The target was a stress-response A/B barrel domain-containing protein from Aquisalinus, or possibly one domain of it. The site lay mainly along a helical stretch of its surface and the edge of an adjoining strand, and the binder was a helical minibinder of 69 residues.

Target sequence: MMRFLAILTLIFAAPFTAANAEDEMYSHLVFFELTDKSDDAKQALIDGFETYLAPHDGILVYTASIRDESKQRDVNDLTFDVALTLVFESVAAQDAYQVTDAHKQFIEELSGNWASVRVFDSTIPAGSLTIIGGAETE

Starting binder: DLKERLKEFVRENFGDSSDESIRKRIEQFVERFAERADEKVLEALFKFLEEIIEDKGKYSPKQLRYLFI

Backbone model:
Amino acid sequence: MMRFLAILTLIFAAPFTAANAEDEMYSHLVFFELTDKSDDAKQALIDGFETYLAPHDGILVYTASIRDESKQRDVNDLTFDVALTLVFESVAAQDAYQVTDAHKQFIEELSGNWASVRVFDSTIPAGSLTIIGGAETE
Amino acid sequence: DLKERLKEFVRENFGDSSDESIRKRIEQFVERFAERADEKVLEALFKFLEEIIEDKGKYSPKQLRYLFI
Repeated sequence: MMRFLAILTLIFAAPFTAANAEDEMYSHLVFFELTDKSDDAKQALIDGFETYLAPHDGILVYTASIRDESKQRDVNDLTFDVALTLVFESVAAQDAYQVTDAHKQFIEELSGNWASVRVFDSTIPAGSLTIIGGAETE
Repeated sequence: DLKERLKEFVRENFGDSSDESIRKRIEQFVERFAERADEKVLEALFKFLEEIIEDKGKYSPKQLRYLFI
């Protein structure tokens, strides 16, 4: 009988401590409307992301994307040209990112072509990030 | 105490009447930061603000807002 099962149950129960809110992953979504909307200008902004922003510690997910102009349903937002997606491992990682020299340099070098910028900041509850498929191609 | 030093620093150095909307944005940023950040991050914020103030004329009002979004 069955004392071994009770011990295993107690061991499994121990990991149920709720994560501290400061341990939560963090979503930082940024949508840029450009003044000069040329392909070269869009690529320059993306190159800026890769040079100045993507190397930051604590980033789990980085994407850069260009608005698909063919998508014009009523629910499509048409007021941006380039989007940046960053997921940070924690709120503290995003806070630190905000005050780095690299982030400041990014603003200094790239912001001259920004007509508007919209930022969507949100916390990611535990278990709410899932990578599906994940295979690399070389 | 570091939080109060940051708030005082912002009042003393961004108190220009010509930039009041930017001053309020910086104050809001510092308030949120001070609630959540550890001491190392707060020290980095202090240095960041000092650098911006030393080169204050370098930034357009639009750029100043982007630094604090």

All structures and outcomes here came from a prediction model rather than measurement, and real binding may differ. At each step a script made substitutions in the running best, initially the starting binder. Residues numbered above 69 always belong to the target, and lower numbers to the binder unless stated otherwise.

## Step 1: F29Q, F33K, R36K, L67Q

In helix 2, F29 lay against Q98 and V99, F33 against D95 and V99, and R36 against V91 while forming a salt bridge with D95. In helix 4, L67 met K104 and I107. Relative to the running best, the four substitutions weakened the predicted interaction and were discarded. The variant could not be placed reliably on the target. Replacing three hydrophobic side chains with polar ones probably removed too much nonpolar contact.

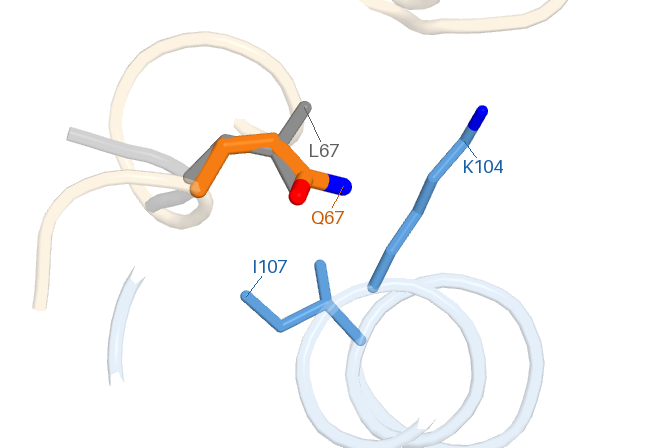
L67Q beside target K104 and I107, with the old side chain in gray, the new one in orange and target residues in blue. In every panel, a dashed line is a polar contact in that particular model; a bond that most other predictions lack is treated as absent in the text.

## Step 2: A44W, Q63L

A44, in helix 3, only grazed V99, while Q63, in helix 4, hydrogen-bonded to S111. With A44W and Q63L included, the binder was expected to underperform the running best, and both were dropped. No dependable binding geometry emerged. Tryptophan may have been too large for the space beside V99, and leucine could not supply the hydrogen bond.

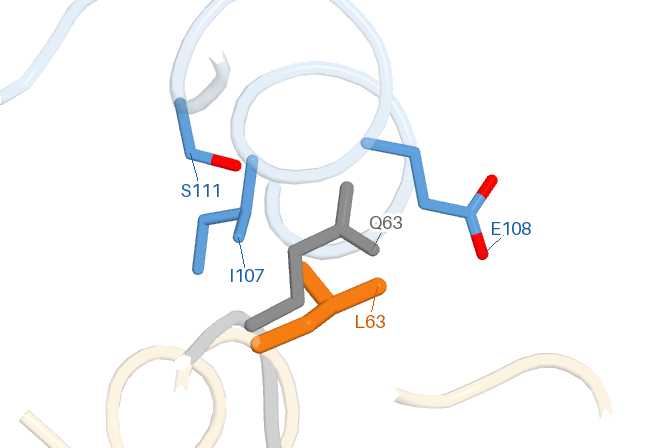
Q63L with target I107, E108 and S111.

## Step 3: R36F, Y59H, K62Q, I69V

R36 paired with D95, and the loop residue Y59 leaned on E108 and hydrogen-bonded to it. K62, in helix 4, bonded to the backbone of W114. The terminal I69 touched V119 and bonded through its own backbone to Q98. The predicted effect of these substitutions on binding was unfavorable, and they were not kept. The variant's placement was uncertain, although disturbing several polar links at once was a plausible cause.

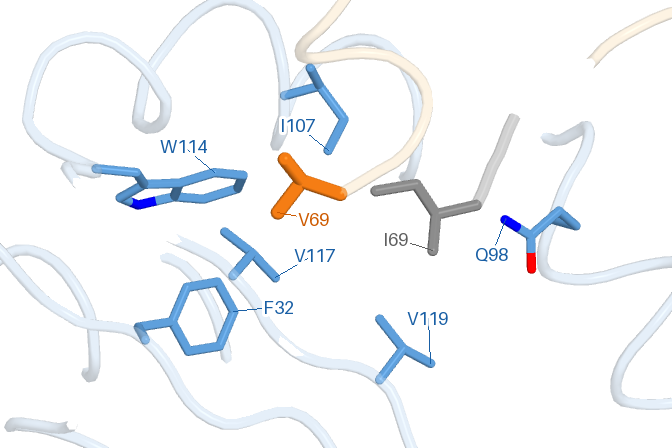
I69V, laid onto the earlier design's pose, with target F32, Q98, I107, W114, V117 and V119.

## Step 4: F33N, R36H

F33 and R36 both contacted D95, and also reached V99 and V91, respectively. Following F33N and R36H, predicted binding was essentially unaltered, so the running best stood. N33 stayed against D95 and hydrogen-bonded to it, while H36 made no lasting contact. R32 took over the salt bridge to D95, and V41 reached A96. The acidic D95 apparently accepted alternative partners, which may have offset the losses.

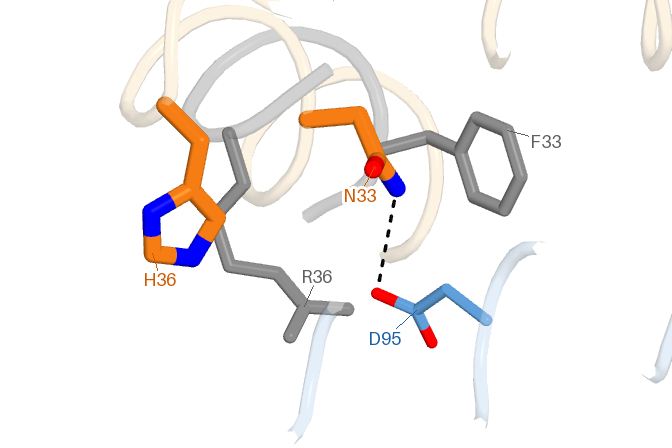
F33N and R36H near target D95, with the old binder laid onto the new pose.

## Step 5: V41I, F48Y

In helix 3, V41 touched D95, and F48 rested against V99 and K104. With V41I and F48Y in place, predicted binding was stronger, and this variant became the running best. I41 spanned A92, D95 and A96, and Y48 kept the contacts of phenylalanine, although I69 lost its bond to Q98. Alanines leave room on a helix surface, which the longer isoleucine plausibly filled. Tyrosine's share of the gain could not be separated.

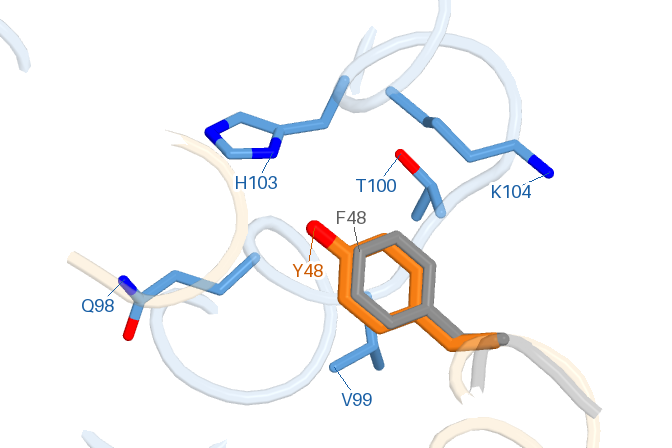
F48Y with target Q98, V99, T100, H103 and K104, the old binder laid onto the new pose.

## Step 6: E35H, Y66V

E35, in helix 2, had no persistent contact with the target, whereas Y66, in helix 4, covered I107, S111, W114 and V117. Relative to the running best, E35H and Y66V made the modelled interaction weaker and were set aside. H35 remained uninvolved, and V66 reached only I107 and W114. I69 regained its bond to Q98, but L45 lost contact with V99. Valine was probably too small to cover this broad, largely nonpolar patch.

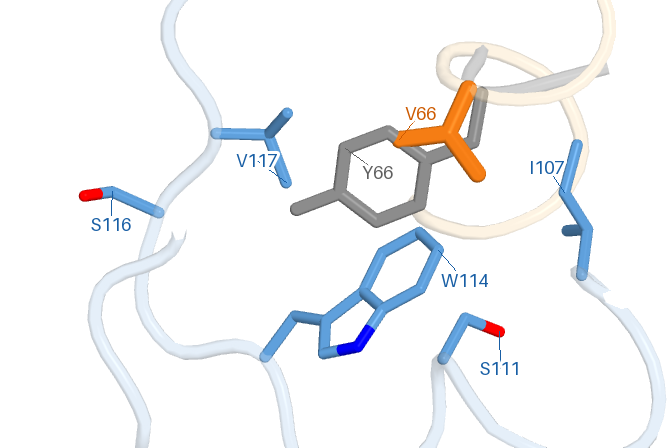
Y66V with target I107, S111, W114, S116 and V117.

## Step 7: F33I, Y59M

F33 lay against D95 and V99, and Y59 both touched and hydrogen-bonded to E108. Carrying F33I and Y59M, the binder was expected to fall short of the running best, which was retained. I33 only brushed its neighbors, and M59 touched E108 without bonding. The E51–K104 and K58–E108 salt bridges disappeared, while D55 and I52 engaged K104 and Y48 bonded to the Q98 backbone. Since asparagine had been tolerated at position 33, losing the Y59 hydroxyl was a reasonable, unproven suspect.

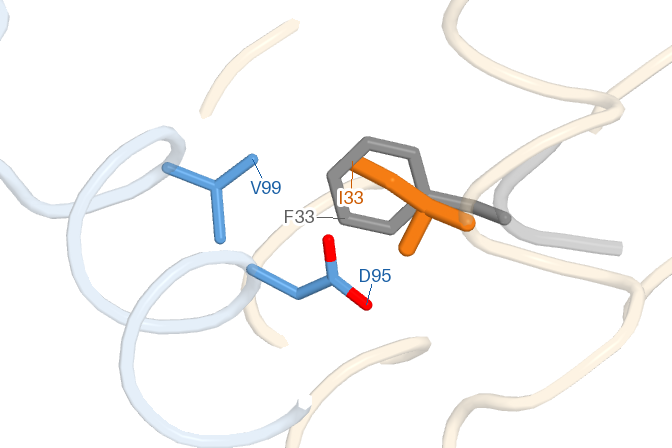
F33I with target D95 and V99.

## Step 8: K3Y, I41K, A44I, L45W

K3, in helix 1, lay outside the interface. I41 covered A92, D95 and A96, L45 pressed against V99, and A44 skimmed it. The predicted effect of the four substitutions was strongly unfavorable, and none was retained. The model found no reliable arrangement for the complex. A charge beside the target's alanines and extra bulk around V99 could each have disrupted the close fit of helix 3.

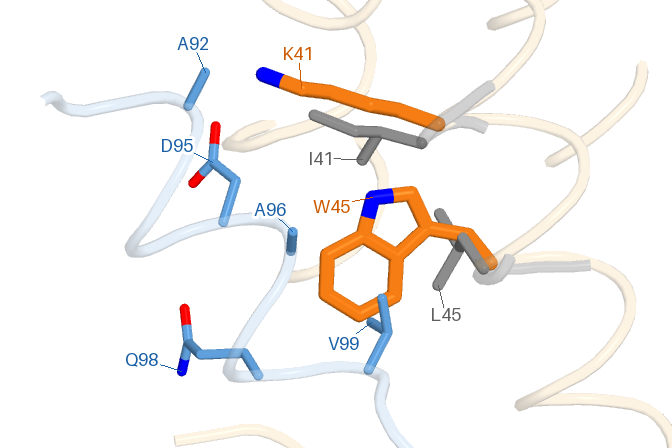
I41K and L45W, laid onto the earlier design's pose, with target A92, D95, A96, Q98 and V99.

## Step 9: D55K, L67F

D55, in helix 3, had no regular partner on the target, and L67 lay against K104 and I107. Following D55K and L67F, predicted binding was enhanced, and both were carried forward. K55 formed a salt bridge with E108, replacing that of K58, though it also approached the like-charged K104. F67 extended its contact to E108, and E51 settled against K104. The broader ring and the charge reversal near an acidic residue could both have helped.

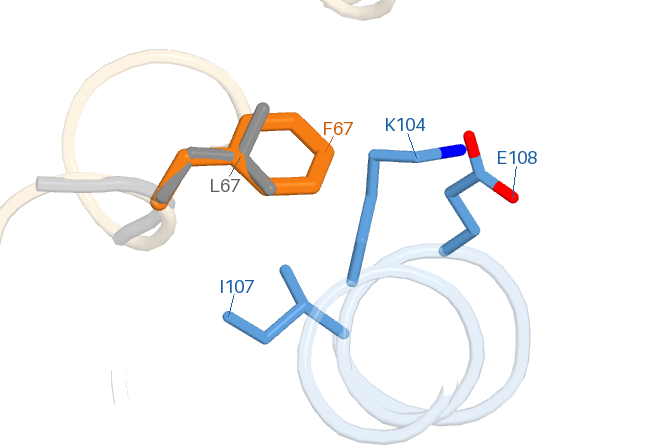
L67F with target K104, I107 and E108.

## Step 10: L2I, K7R, Q28D, I53A

L2 and K7 in helix 1, Q28 in helix 2 and I53 in helix 3 all lacked sustained contact with the target. With the four substitutions in place, binding was computed to be stronger, making this the new running best. None of the new side chains engaged the target either, so the contacts did not explain the gain.

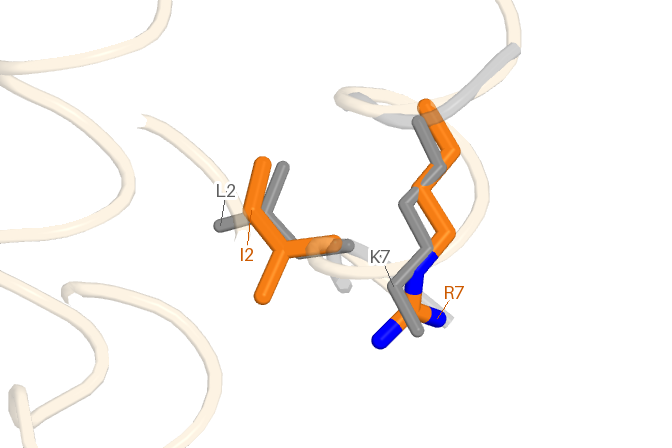
L2I and K7R, with no target residue close enough to be drawn.

## Step 11: F33M, E51D

F33 touched D95 and V99. E51, in helix 3, lay against K104 and formed a salt bridge with it, close to the like-charged D101. Relative to the running best, F33M and E51D made the predicted interaction neither stronger nor weaker, and were not adopted. M33 kept only D95. The shorter D51 still touched K104 and stayed near D101, but its salt bridge was lost, as was that of K55. New hydrogen bonds from Y48 to H103 and the Q98 backbone, with I52 meeting K104, may have compensated.

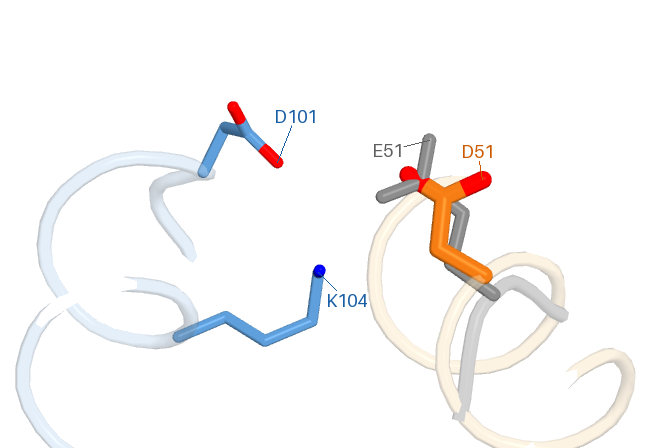
E51D with target D101 and K104.

## Step 12: I41L, A44L, L45K, K47Q

Along helix 3, I41 covered A92, D95 and A96, A44 and L45 faced V99, and K47 by now formed a salt bridge with D101. With these substitutions included, the binder was expected to trail the running best by a wide margin, and they were discarded. No trustworthy model of the complex resulted. Charge and crowding beside the nonpolar V99 were plausible causes, as was removing the partner of D101.

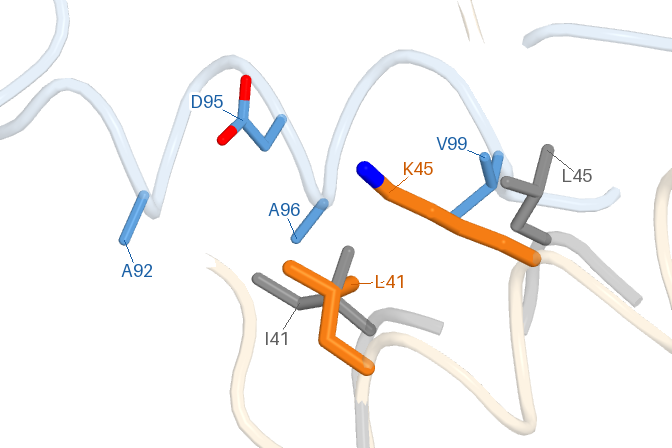
I41L and L45K with target A92, D95, A96 and V99.

## Step 13: Y48R, K62R

Y48 rested against V99 and K104, and K62 now bonded to the backbones of both W114 and A115. The predicted effect of Y48R and K62R was strongly unfavorable, leaving the running best unchanged. R48 kept both neighbors and bonded to the T100 backbone, while R62 bonded only to W114. Y66 reached I107, but F29 lost V99. Arginine at 48 probably suffered beside the positive K104, and at 62 it may have fitted the backbone less well than lysine.

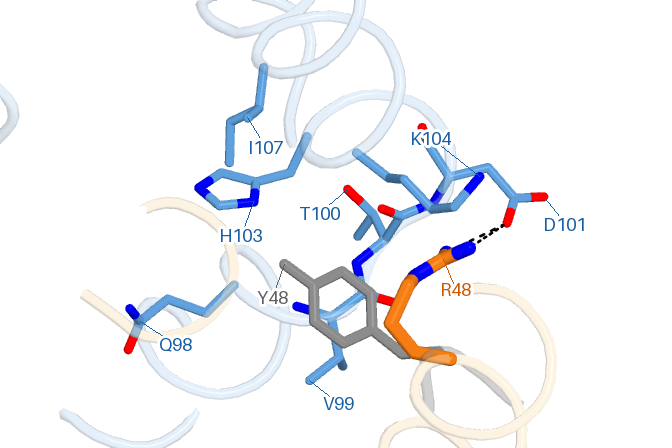
Y48R with target Q98, V99, T100, D101, H103, K104 and I107.

## Step 14: Y48F, F67Y

Y48 contacted V99 and K104, while F67 contacted K104, I107 and E108. Following Y48F and F67Y, predicted binding was greatly reduced, and the pair was dropped. F48 kept the same neighbors, but Y67 no longer reached E108, and Y59 lost its hold on E108 entirely. A hydroxyl at 67 may have unsettled this corner, though the loss of the hydroxyl at 48 could also have mattered.

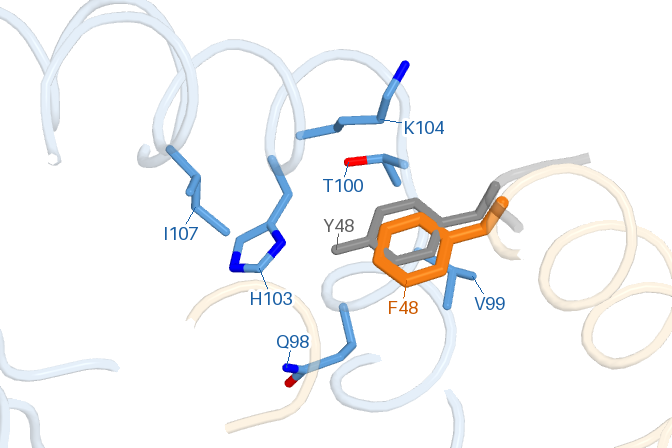
Y48F with target Q98, V99, T100, H103, K104 and I107.

## Step 15: I41L, E51D, K62R, Y66A

I41 spanned A92, D95 and A96, and E51 paired with K104. K62 bonded to the W114 and A115 backbones, and Y66 now covered S111, W114 and V117. With the four substitutions in place, modelled binding was weaker, and they were not kept. L41 lost A92, D51 lost the salt bridge, R62 shifted to the G112 backbone, and A66 touched only W114. The R36–V91 and Q63–S111 contacts also vanished, while Y48 bonded to H103 and I52 met K104. Reduced coverage at 66 was again a likely contributor.

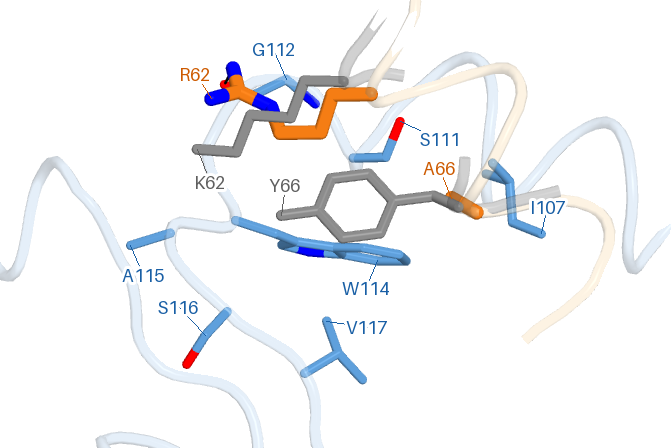
Y66A and K62R with target I107, S111, G112, W114, A115, S116 and V117.

## Step 16: Q63M, Y66F

Q63 hydrogen-bonded to S111, and Y66 lay over S111, W114 and V117. Relative to the running best, Q63M and Y66F left the predicted interaction about the same, and were not adopted. M63 only skimmed I107, E108 and S111, while F66 kept tyrosine's neighbors. This suggested that the ring at 66 mattered more than its hydroxyl, and that the bond to S111 was dispensable.

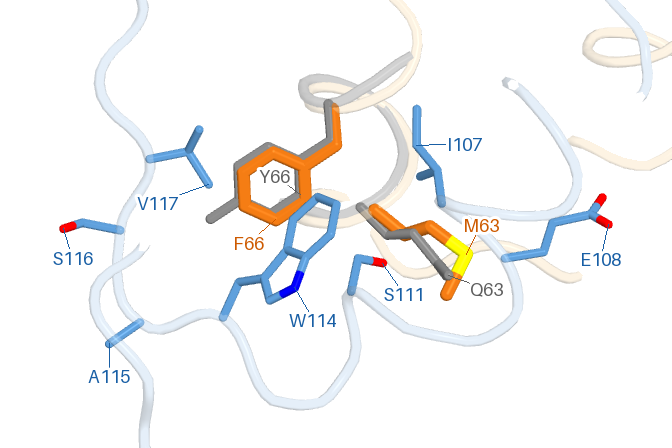
Y66F and Q63M with target I107, E108, S111, W114, A115, S116 and V117.

## Step 17: R32K, F33M

R32 had no stable target contact, and its neighbor F33 touched D95 and V99. With R32K and F33M included, the binder was expected to track the running best closely, and did not replace it. K32 stayed unengaged, and M33 again touched only D95. The R36–V91 and I69–V119 contacts lapsed, while Y48 bonded to H103 and the Q98 backbone. Position 33 evidently did not require a ring.

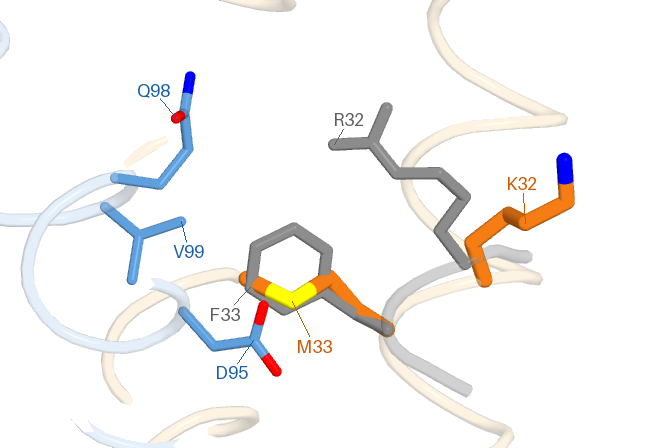
F33M and R32K with target D95, Q98 and V99.

## Step 18: A44L, L45V, K62S, Y66L

A44 and L45 faced V99, K62 bonded to the W114 and A115 backbones, and Y66 covered S111, W114 and V117. The predicted effect of these substitutions was strongly unfavorable, and they were discarded. L44 only brushed A96 and V99, V45 still touched V99, S62 lost its hold, and L66 met just I107 and W114. I52 reached K104, but the F33–V99, R36–V91 and I41–A96 contacts were lost. The bulkier L44 may have pushed the helices apart while shorter side chains loosened helix 4.

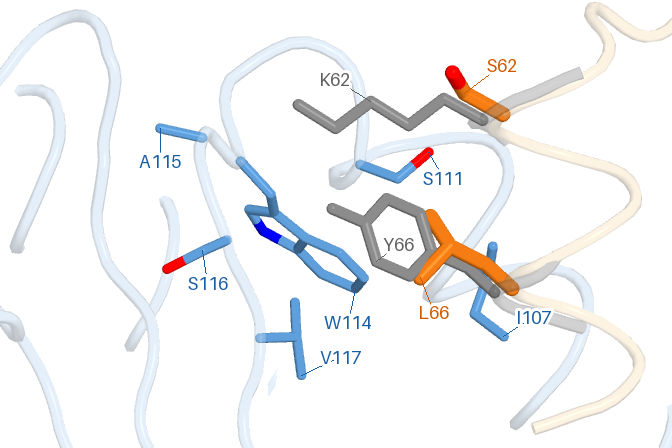
Y66L and K62S with target I107, S111, W114, A115, S116 and V117.

## The resulting design

The best design overall came from step 10 and combined L2I, K7R, Q28D, V41I, F48Y, I53A, D55K and L67F. It was predicted to bind far better than the starting binder, with a confidently modelled interface.

Final binder: DIKERLREFVRENFGDSSDESIRKRIEDFVERFAERADEKILEALFKYLEEIAEKKGKYSPKQLRYFFI

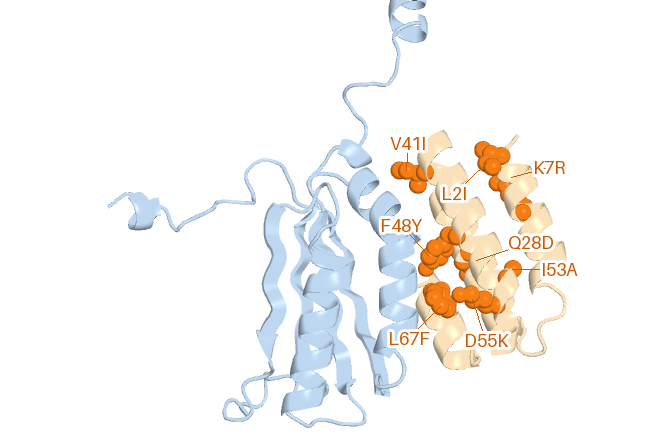
The whole final complex, with the target in pale blue, the binder in pale orange and side chains that differ from the start as orange spheres.

Because substitutions always came in groups, the preferences of single positions remained inferences. The predictions favored a close nonpolar fit around target V99, supplied by binder F29, L45 and Y48 with a small alanine at 44, and isoleucine at 41 against A92 and A96. They also favored phenylalanine at 67 over K104, I107 and E108, and an aromatic ring at 66 over W114 and V117. The favored polar partners were lysine at 62 for the W114 and A115 backbones, and Y59 and K55 for E108. Positions 33, 36, 51 and 63 tolerated some replacements.

The predictions argued against enlarging position 44, replacing leucine at 45, placing positive charge at 41 or 48, adding polarity at 67, and exchanging K62 or the ring at 66 for smaller side chains.